Editing an antibody against a helix-turn-helix protein

The target is a helix-turn-helix DNA binding domain protein: MTTTETRPLHVIAREIRKTWPKVYFGAVPYLEAMAALGSVHDNYGYDSGDSIVRYFLSNASTWRGEDARRIKAELKAMVK

The starting antibody Fv, with its heavy chain (HC) and light chain (LC) each numbered sequentially: VH: QVQLQESGPGLVKPSETLSLTCTVSGFSLNIHLWHWVRQAPGKGLEWLGVITYRGETRYNTPFTSRLTISVDTSKNQFSLKLSSVTAADTAVYYCARWGFYGLDHWGQGTLVTVSS VL: EIVLTQSPDFQSVTPKEKVTITCRASQSVGKNLHWYQQKPDQSPKLLIKHASTLESGIPSRFSGSGSGTDFTLTINSLEAEDAATYYCQQNYNFPLTFGQGTKLEIK

Modelled complex:
Amino acid sequence: MTTTETRPLHVIAREIRKTWPKVYFGAVPYLEAMAALGSVHDNYGYDSGDSIVRYFLSNASTWRGEDARRIKAELKAMVK
Amino acid sequence: QVQLQESGPGLVKPSETLSLTCTVSGFSLNIHLWHWVRQAPGKGLEWLGVITYRGETRYNTPFTSRLTISVDTSKNQFSLKLSSVTAADTAVYYCARWGFYGLDHWGQGTLVTVSS
Amino acid sequence: EIVLTQSPDFQSVTPKEKVTITCRASQSVGKNLHWYQQKPDQSPKLLIKHASTLESGIPSRFSGSGSGTDFTLTINSLEAEDAATYYCQQNYNFPLTFGQGTKLEIK
């Protein structure tokens, strides 16, 4: 069953840690920031959750596979 | 808006430790990746290393035994120490930020000369 | 370690010409390849990111292309102010590495 609800960013971040065991070093600060957020509309310091997700995606290019494709697509759908 | 500024001694004696600080203004160190890059006179760019706000680092292979990068988030600064320097370490040293796909902000650079 | 080899090392060019600089990686980097411009006595400036995306404020005469191991930076109508050294850089694997540079001079 497909849900229309957007998952909280901290939930997605937890799944990322499970499916990407050795997170690329350059993505770690953004993944940790996502773990503190509920949505792209929340703020993380002077950054929006939208910006944090976009920074993560730009640093996650070495993350490949079916889980990576699915989760990246979910994140891309949330951001401008 | 975001500015990075290197500071430290411009002259260092051989075998001593080169020490530089990058002061970041207009943005907090508690996000993004913070890099050091150098350029010997007339030569290309050489990546030295990177640090996160938590103090996690990665160093270029030739420097792993001599290079220490550190961060002080309360001062919004990160620093470089390169021990046992020789004339080969004479270069312009840059600090830079990695944000969205690349080193998008650079300091002015500071020349460090290693000479007796 | 991923070695990036640029070609040419040096090129003397005439304004309004099309200029092409290549960067070849020793192994695939996907699109994790970025271009920087460095004018004399200045800091490098990010020019092209992620193989083909122009950084904000960069003139549209600059373009980038490629994926994997072969990348190209193109200046479609050279201006005198484009005289500089150009570097490619990869972030696919640590250590991050730069190409050796391509110096463009105006004839």

Every structure and binding outcome here comes from prediction, not measurement.

1. Problem: How does the starting design, the first incumbent, respond to HC H32Y, HC V50Y and LC F94Y? Solution: The variant comes out far behind in the prediction. In the incumbent, HC H32 hydrogen-bonds to target Y30 and rests against Y30 and Y55, HC V50 meets target F25, and LC F94 meets target Y24 and F25. Three larger side chains may crowd these aromatic surfaces, but the variant cannot be placed reliably, so its contacts are unknown.

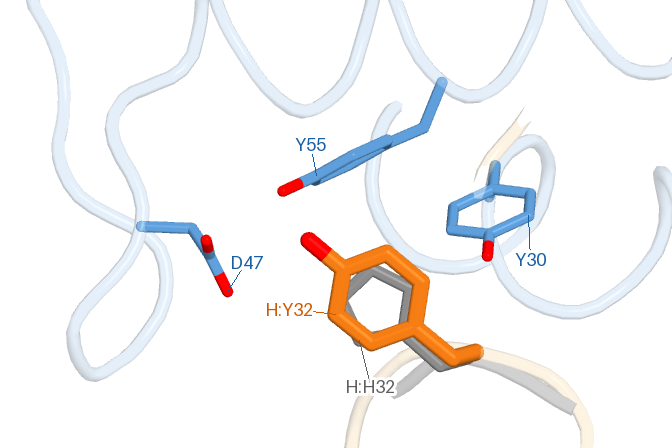
HC H32Y, overlaid on the incumbent's pose near target Y30, D47 and Y55, with the old side chain gray, the new one orange and target residues blue. Dashes in these pictures mark polar contacts in a single prediction; only those that persist from model to model count as bonds in the text.

2. Problem: What happens with HC R58K and HC Y101R? Solution: The pair is predicted to diminish binding sharply and is dropped. Beforehand, HC R58 lies against target F25 and HC Y101 against target S58. One edit preserves a positive charge and the other adds one, but without a dependable model of the new complex, the contacts cannot explain the loss.

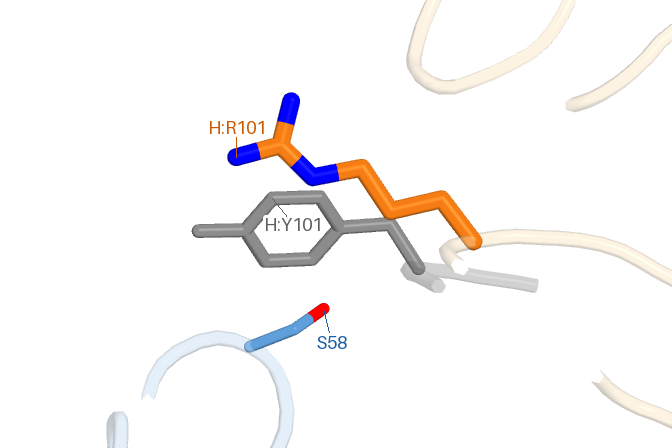
HC Y101R beside target S58.

3. Problem: How do HC R54Y and HC G99F fare? Solution: They are predicted to destabilize the complex severely, so the incumbent stays. HC R54 forms a salt bridge with target E32, which neutral tyrosine cannot reproduce. The backbone of HC G99 hydrogen-bonds to target N59, an arrangement that may need glycine's small size and flexibility. Either edit could be responsible, and the variant's binding position is uncertain.

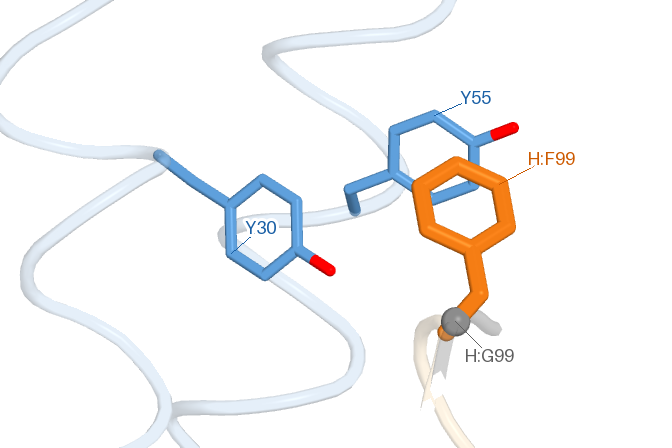
HC G99F, overlaid on the incumbent's pose near target Y30 and Y55.

4. Problem: What follows from HC F100E, LC N32Y and LC N91T? Solution: This set comes out behind in the prediction and is not kept. In the incumbent, HC F100 covers target R54, Y55 and S58, LC N32 hydrogen-bonds to target S61, and the LC N91 backbone bonds to target Y24. Any of these could be disturbed, but no trustworthy arrangement emerges to show which.

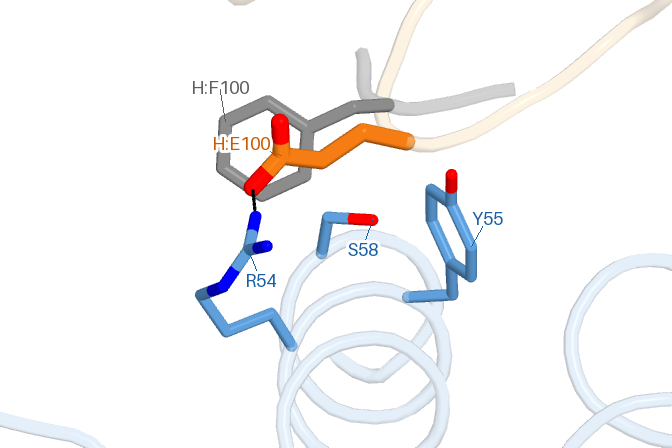
HC F100E with target R54, Y55 and S58.

5. Problem: Do HC Y101L and LC Y92P change the picture? Solution: They are predicted to be harmless but offer no advantage, and the incumbent remains. HC L101 meets target S58 as tyrosine does, while LC P92 trades packing against target T62 for glancing contact with Y24, S61 and T62. The HC G99 backbone switches its hydrogen bond from target N59 to Y30, and LC N91 loses its bond to target Y24. Neither binder tyrosine appears essential.

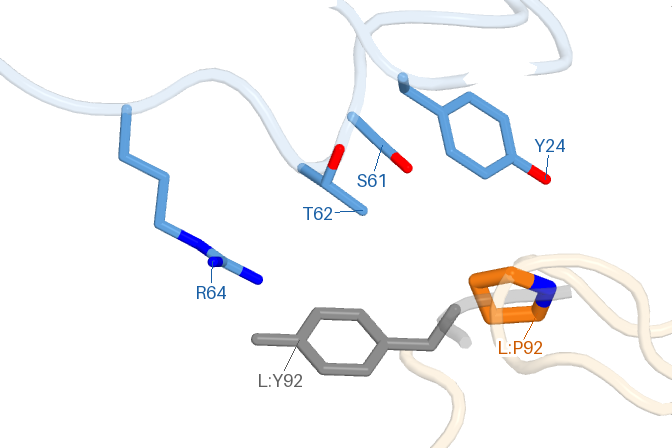
LC Y92P with target Y24, S61, T62 and R64.

6. Problem: What is the effect of HC W98S, HC Y101R and LC N91T? Solution: The trio is predicted to boost binding and becomes the incumbent. HC S98 keeps the backbone hydrogen bond to target Y30 but gives up tryptophan's bond to N59. Where HC Y101 simply rests on target S58, arginine lies against Y24 and N59 and hydrogen-bonds to the backbone of S58 and N59. Target S58 also gains bonds from the HC F100 backbone and LC H50, while LC T91 loses the bond to target Y24. Since the same arginine appears in round 2, context seems to matter: removing the bulky tryptophan may give it room.

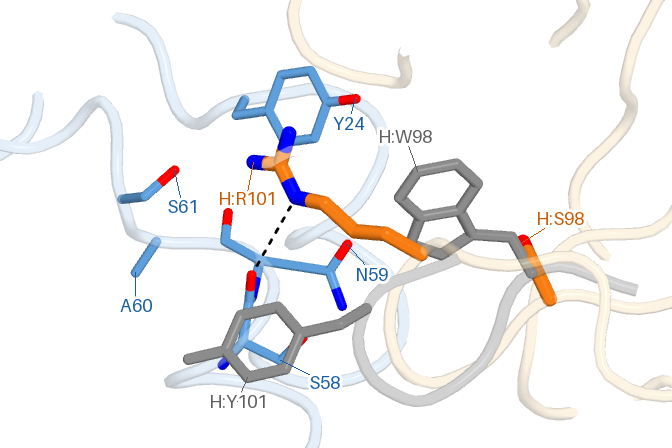
HC Y101R and HC W98S with target Y24, S58, N59, A60 and S61.

7. Problem: How does this incumbent take HC H32P and HC F100S? Solution: The edits are predicted to be very harmful and are discarded. Proline cannot supply histidine's hydrogen bond to target Y30, and serine has little of the surface that phenylalanine spreads over target R54, Y55 and S58. Both original residues touch target Y55, so that ring may lose two partners at once, though the new complex is too uncertain to confirm it.

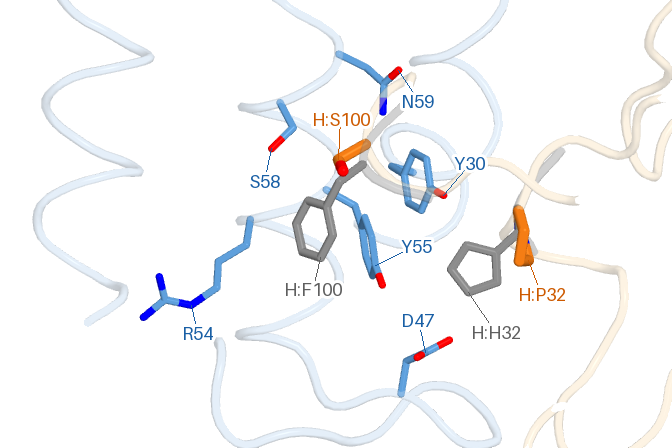
HC F100S and HC H32P with target Y30, D47, R54, Y55, S58 and N59.

8. Problem: Where do HC R58K and LC Y92L leave the design? Solution: It comes out ahead in the prediction, and both edits carry forward. Like the arginine it replaces, HC K58 offers a long, positively charged side chain to target F25. LC L92 only brushes target Y24 and T62, whereas tyrosine packs against T62. No new interaction appears, so the contacts leave the gain unexplained.

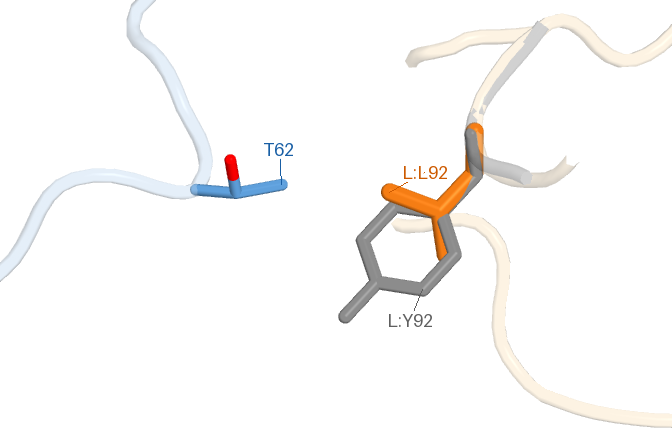
LC Y92L beside target T62.

9. Problem: What comes of HC Y53T, HC F100Y and LC F94S? Solution: Together they are predicted to diminish binding greatly, and none is retained. HC T53 loses tyrosine's packing with target P29 and its hydrogen bond to E32. LC S94 lets go of target Y24 and F25, while HC Y100 keeps phenylalanine's three packing partners. The two shortened side chains are the likelier cause, since they leave target rings less covered.

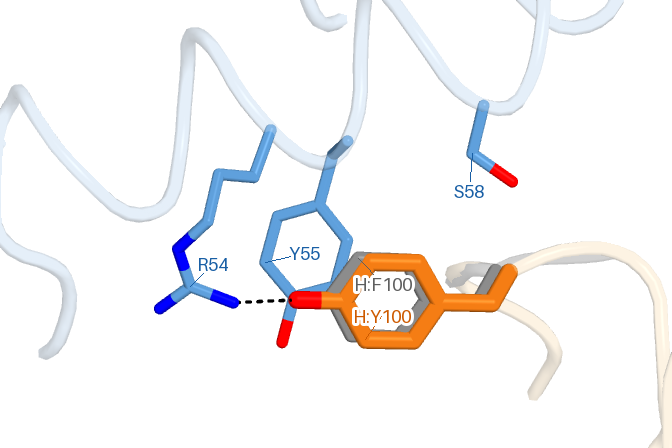
HC F100Y with target R54, Y55 and S58.

10. Problem: How do HC Y53R and HC K58V compare with the incumbent? Solution: They come out behind in the prediction and are set aside. HC R53 forms a salt bridge with target E32, replacing tyrosine's hydrogen bond there and its contact with target P29. HC T52 loses P29 too. HC V58 still meets target F25, now joined by HC E56. A charge pair may not repay the lost packing around the proline, although the valine could also contribute.

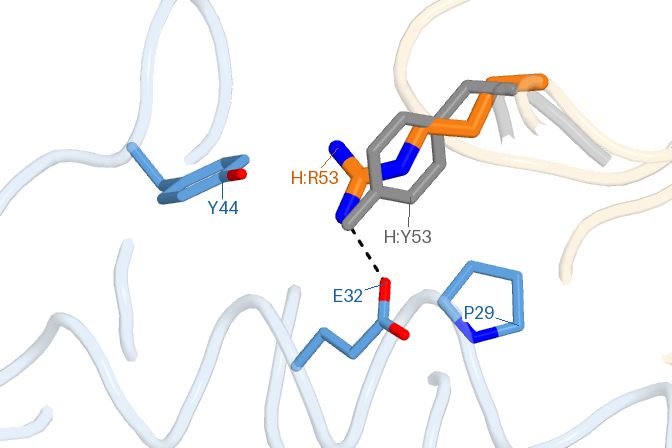
HC Y53R with target P29, E32 and Y44.

11. Problem: What do HC L29M, HC E56I and HC F100W do? Solution: They are predicted to destabilize the complex markedly, leaving the incumbent in place. HC position 29 has no lasting target contact before or after. HC I56 packs against target F25, which glutamate only grazes, and HC W100 retains target R54, Y55 and S58. These contacts do not account for the loss. Tryptophan's bulk or a change within the antibody around the methionine is a possible cause.

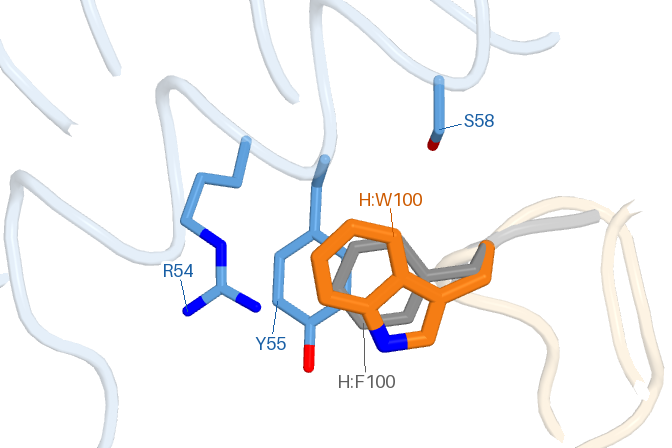
HC F100W with target R54, Y55 and S58.

12. Problem: What results from HC E56R, HC F100E and LC N32L? Solution: The combination is predicted to stabilize the complex and takes over as incumbent. HC R56 turns a faint touch on target F25 into packing and adds a salt bridge to E32. HC E100 keeps target Y55 and S58 but loses R54, forming no salt bridge despite the opposite charges. LC position 32 skims target S61 either way. HC R101 and LC H50 lose their hydrogen bonds to target S58, and HC R101 its packing with N59. Replacing a negative charge with a positive one near target E32 plausibly outweighs these losses, but no edit is tested alone.

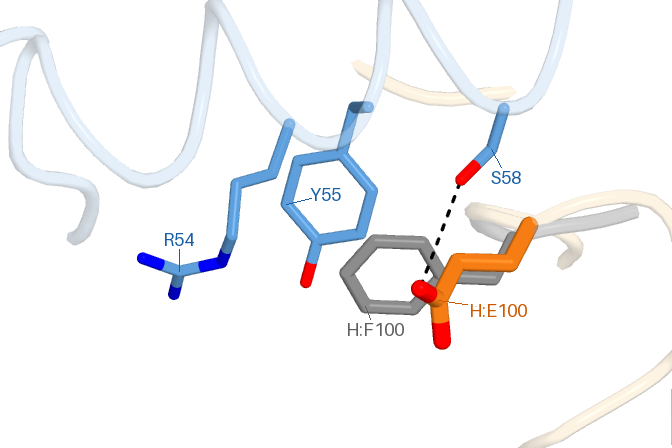
HC F100E with target R54, Y55 and S58.

13. Problem: How does the design respond to HC L33Y and HC S98L? Solution: It falls far behind in the prediction, so both are rejected. HC Y33 keeps leucine's contacts with target G26 and P29, adding packing with F25 and a hydrogen bond to its backbone. However, HC V50 loses target F25, HC T52 loses F25 and P29, and HC L98 lacks serine's backbone bond to target Y30. Contacts gained elsewhere with target Y24 and S58 do not compensate. The larger residues may be displacing well-seated neighbors.

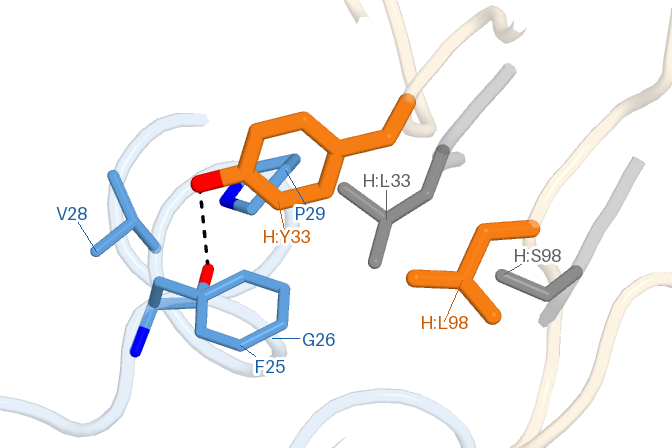
HC L33Y and HC S98L with target F25, G26, V28 and P29.

14. Problem: What about HC E100K, HC R101K and LC L92F? Solution: These edits are predicted to be harmful, and the incumbent holds. HC K100 still lies against target Y55 and S58. HC K101 touches target Y24 and N59 but lacks arginine's hydrogen bond to Y24, and LC F92 loses the faint contact with target T62. Lysine may be a poor substitute for arginine's flat, hydrogen-bonding tip, or a positive charge at HC 100 may sit badly near target R54.

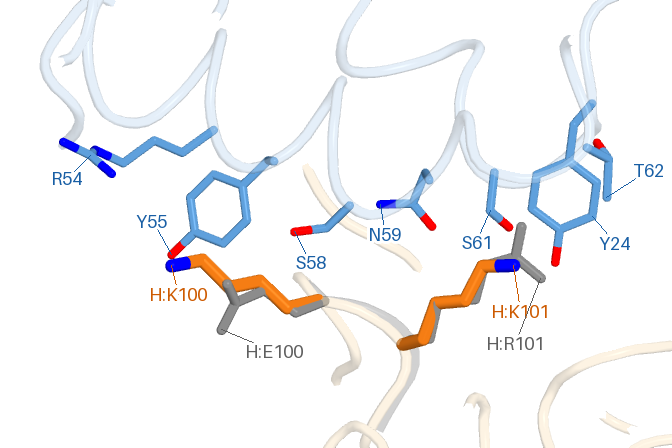
HC R101K and HC E100K with target Y24, R54, Y55, S58, N59, S61 and T62.

15. Problem: What happens when HC R56E and LC L92Y restore two starting residues? Solution: The reversal is predicted to diminish binding and is not adopted. HC E56 still meets target F25 but cannot form the salt bridge to E32. LC Y92 regains its packing with target T62, as HC R101 does with target N59. The lost charge pair is a likely cause, in line with round 12, though this also undoes part of round 8.

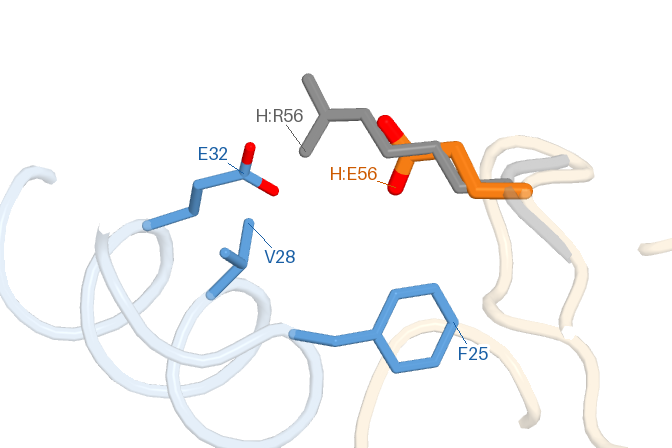
HC R56E with target F25, V28 and E32.

16. Problem: How do HC F27L and LC F94W perform? Solution: The variant comes out about level in the prediction, so the incumbent stands. HC L27 settles against target Y46, which phenylalanine hardly reaches, and LC W94 preserves the contacts with target Y24 and F25. HC R101 recovers a hydrogen bond to the backbone of target S58. LC 94 seems to accept a larger ring here, while the extra contacts bring no evident net benefit.

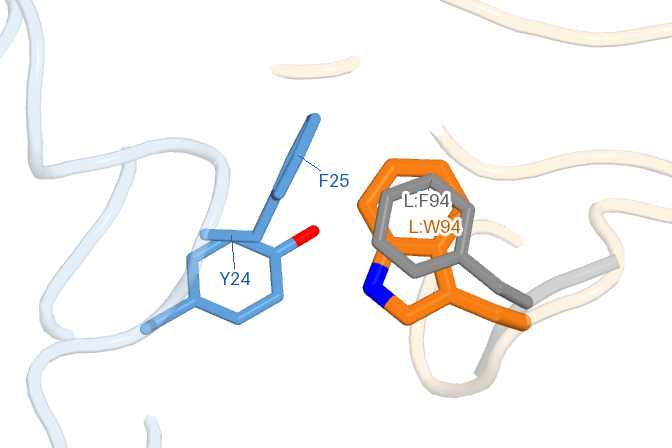
LC F94W with target Y24 and F25.

17. Problem: What do HC G26M and HC T57L bring? Solution: They are predicted to leave binding essentially unchanged and are not carried forward. Before and after, HC position 26 only grazes target Y46 and HC position 57 only grazes target F25. HC Y53 loses its contact with target P29 at no apparent cost. The added hydrophobic surface probably does little because it scarcely engages the target.

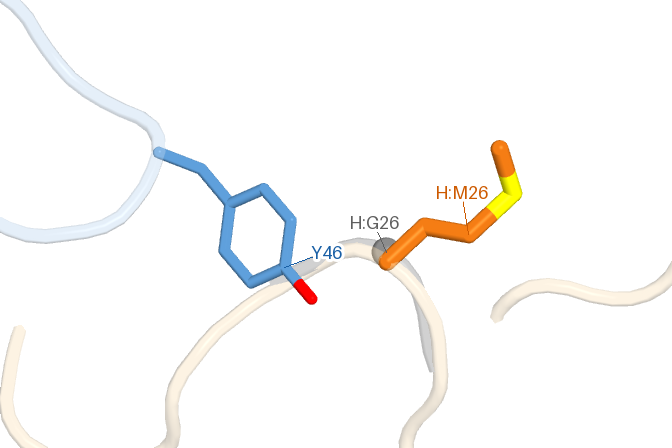
HC G26M beside target Y46.

The best design is the incumbent from round 12, which comes out far ahead of the start in the prediction, with a confidently modelled interface. It carries HC E56R, R58K, W98S, F100E and Y101R, together with LC N32L, N91T and Y92L.

Its sequence is: VH: QVQLQESGPGLVKPSETLSLTCTVSGFSLNIHLWHWVRQAPGKGLEWLGVITYRGRTKYNTPFTSRLTISVDTSKNQFSLKLSSVTAADTAVYYCARSGERGLDHWGQGTLVTVSS VL: EIVLTQSPDFQSVTPKEKVTITCRASQSVGKLLHWYQQKPDQSPKLLIKHASTLESGIPSRFSGSGSGTDFTLTINSLEAEDAATYYCQQTLNFPLTFGQGTKLEIK

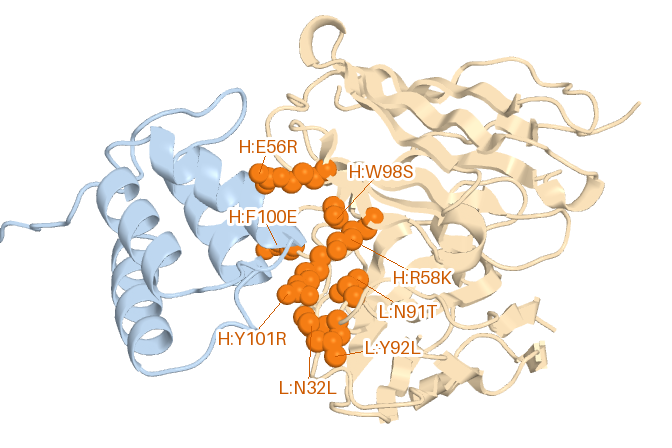
The whole final complex, with the target pale blue, the binder pale orange and side chains that differ from the start as orange spheres.

The predictions favor a binder that covers the target's Y24, F25, P29, Y30 and Y55, mostly with its heavy chain. HC I31 and H32 engage target Y30, with the histidine supplying a hydrogen bond. Moderately sized HC L33, V50 and T52 fit around target F25 and P29, and an aromatic ring at LC 94, phenylalanine or tryptophan, spans target Y24 and F25. Around target E32, the favored arrangement is arginine at HC 54 and 56 with a hydrogen-bonding tyrosine at HC 53, while lysine at HC 58 rests on target F25.

In the third heavy-chain binding loop, the predictions favor small residues at HC 98 and 99, whose backbones bond to target Y30 and N59, combined with arginine at HC 101 reaching target Y24. HC 100 packs against target Y55 and S58, as phenylalanine or, in the final setting, glutamate.

The predictions argue against adding bulk at HC 32, 33, 50 or 99, shrinking HC 53, HC 100 or LC 94 to small polar residues, and placing negative charge near target E32. Because the edits come in groups, each preference is an inference and may depend on its neighbors: HC R58K, F100E and Y101R all appear in variants that come out behind as well as in the best one.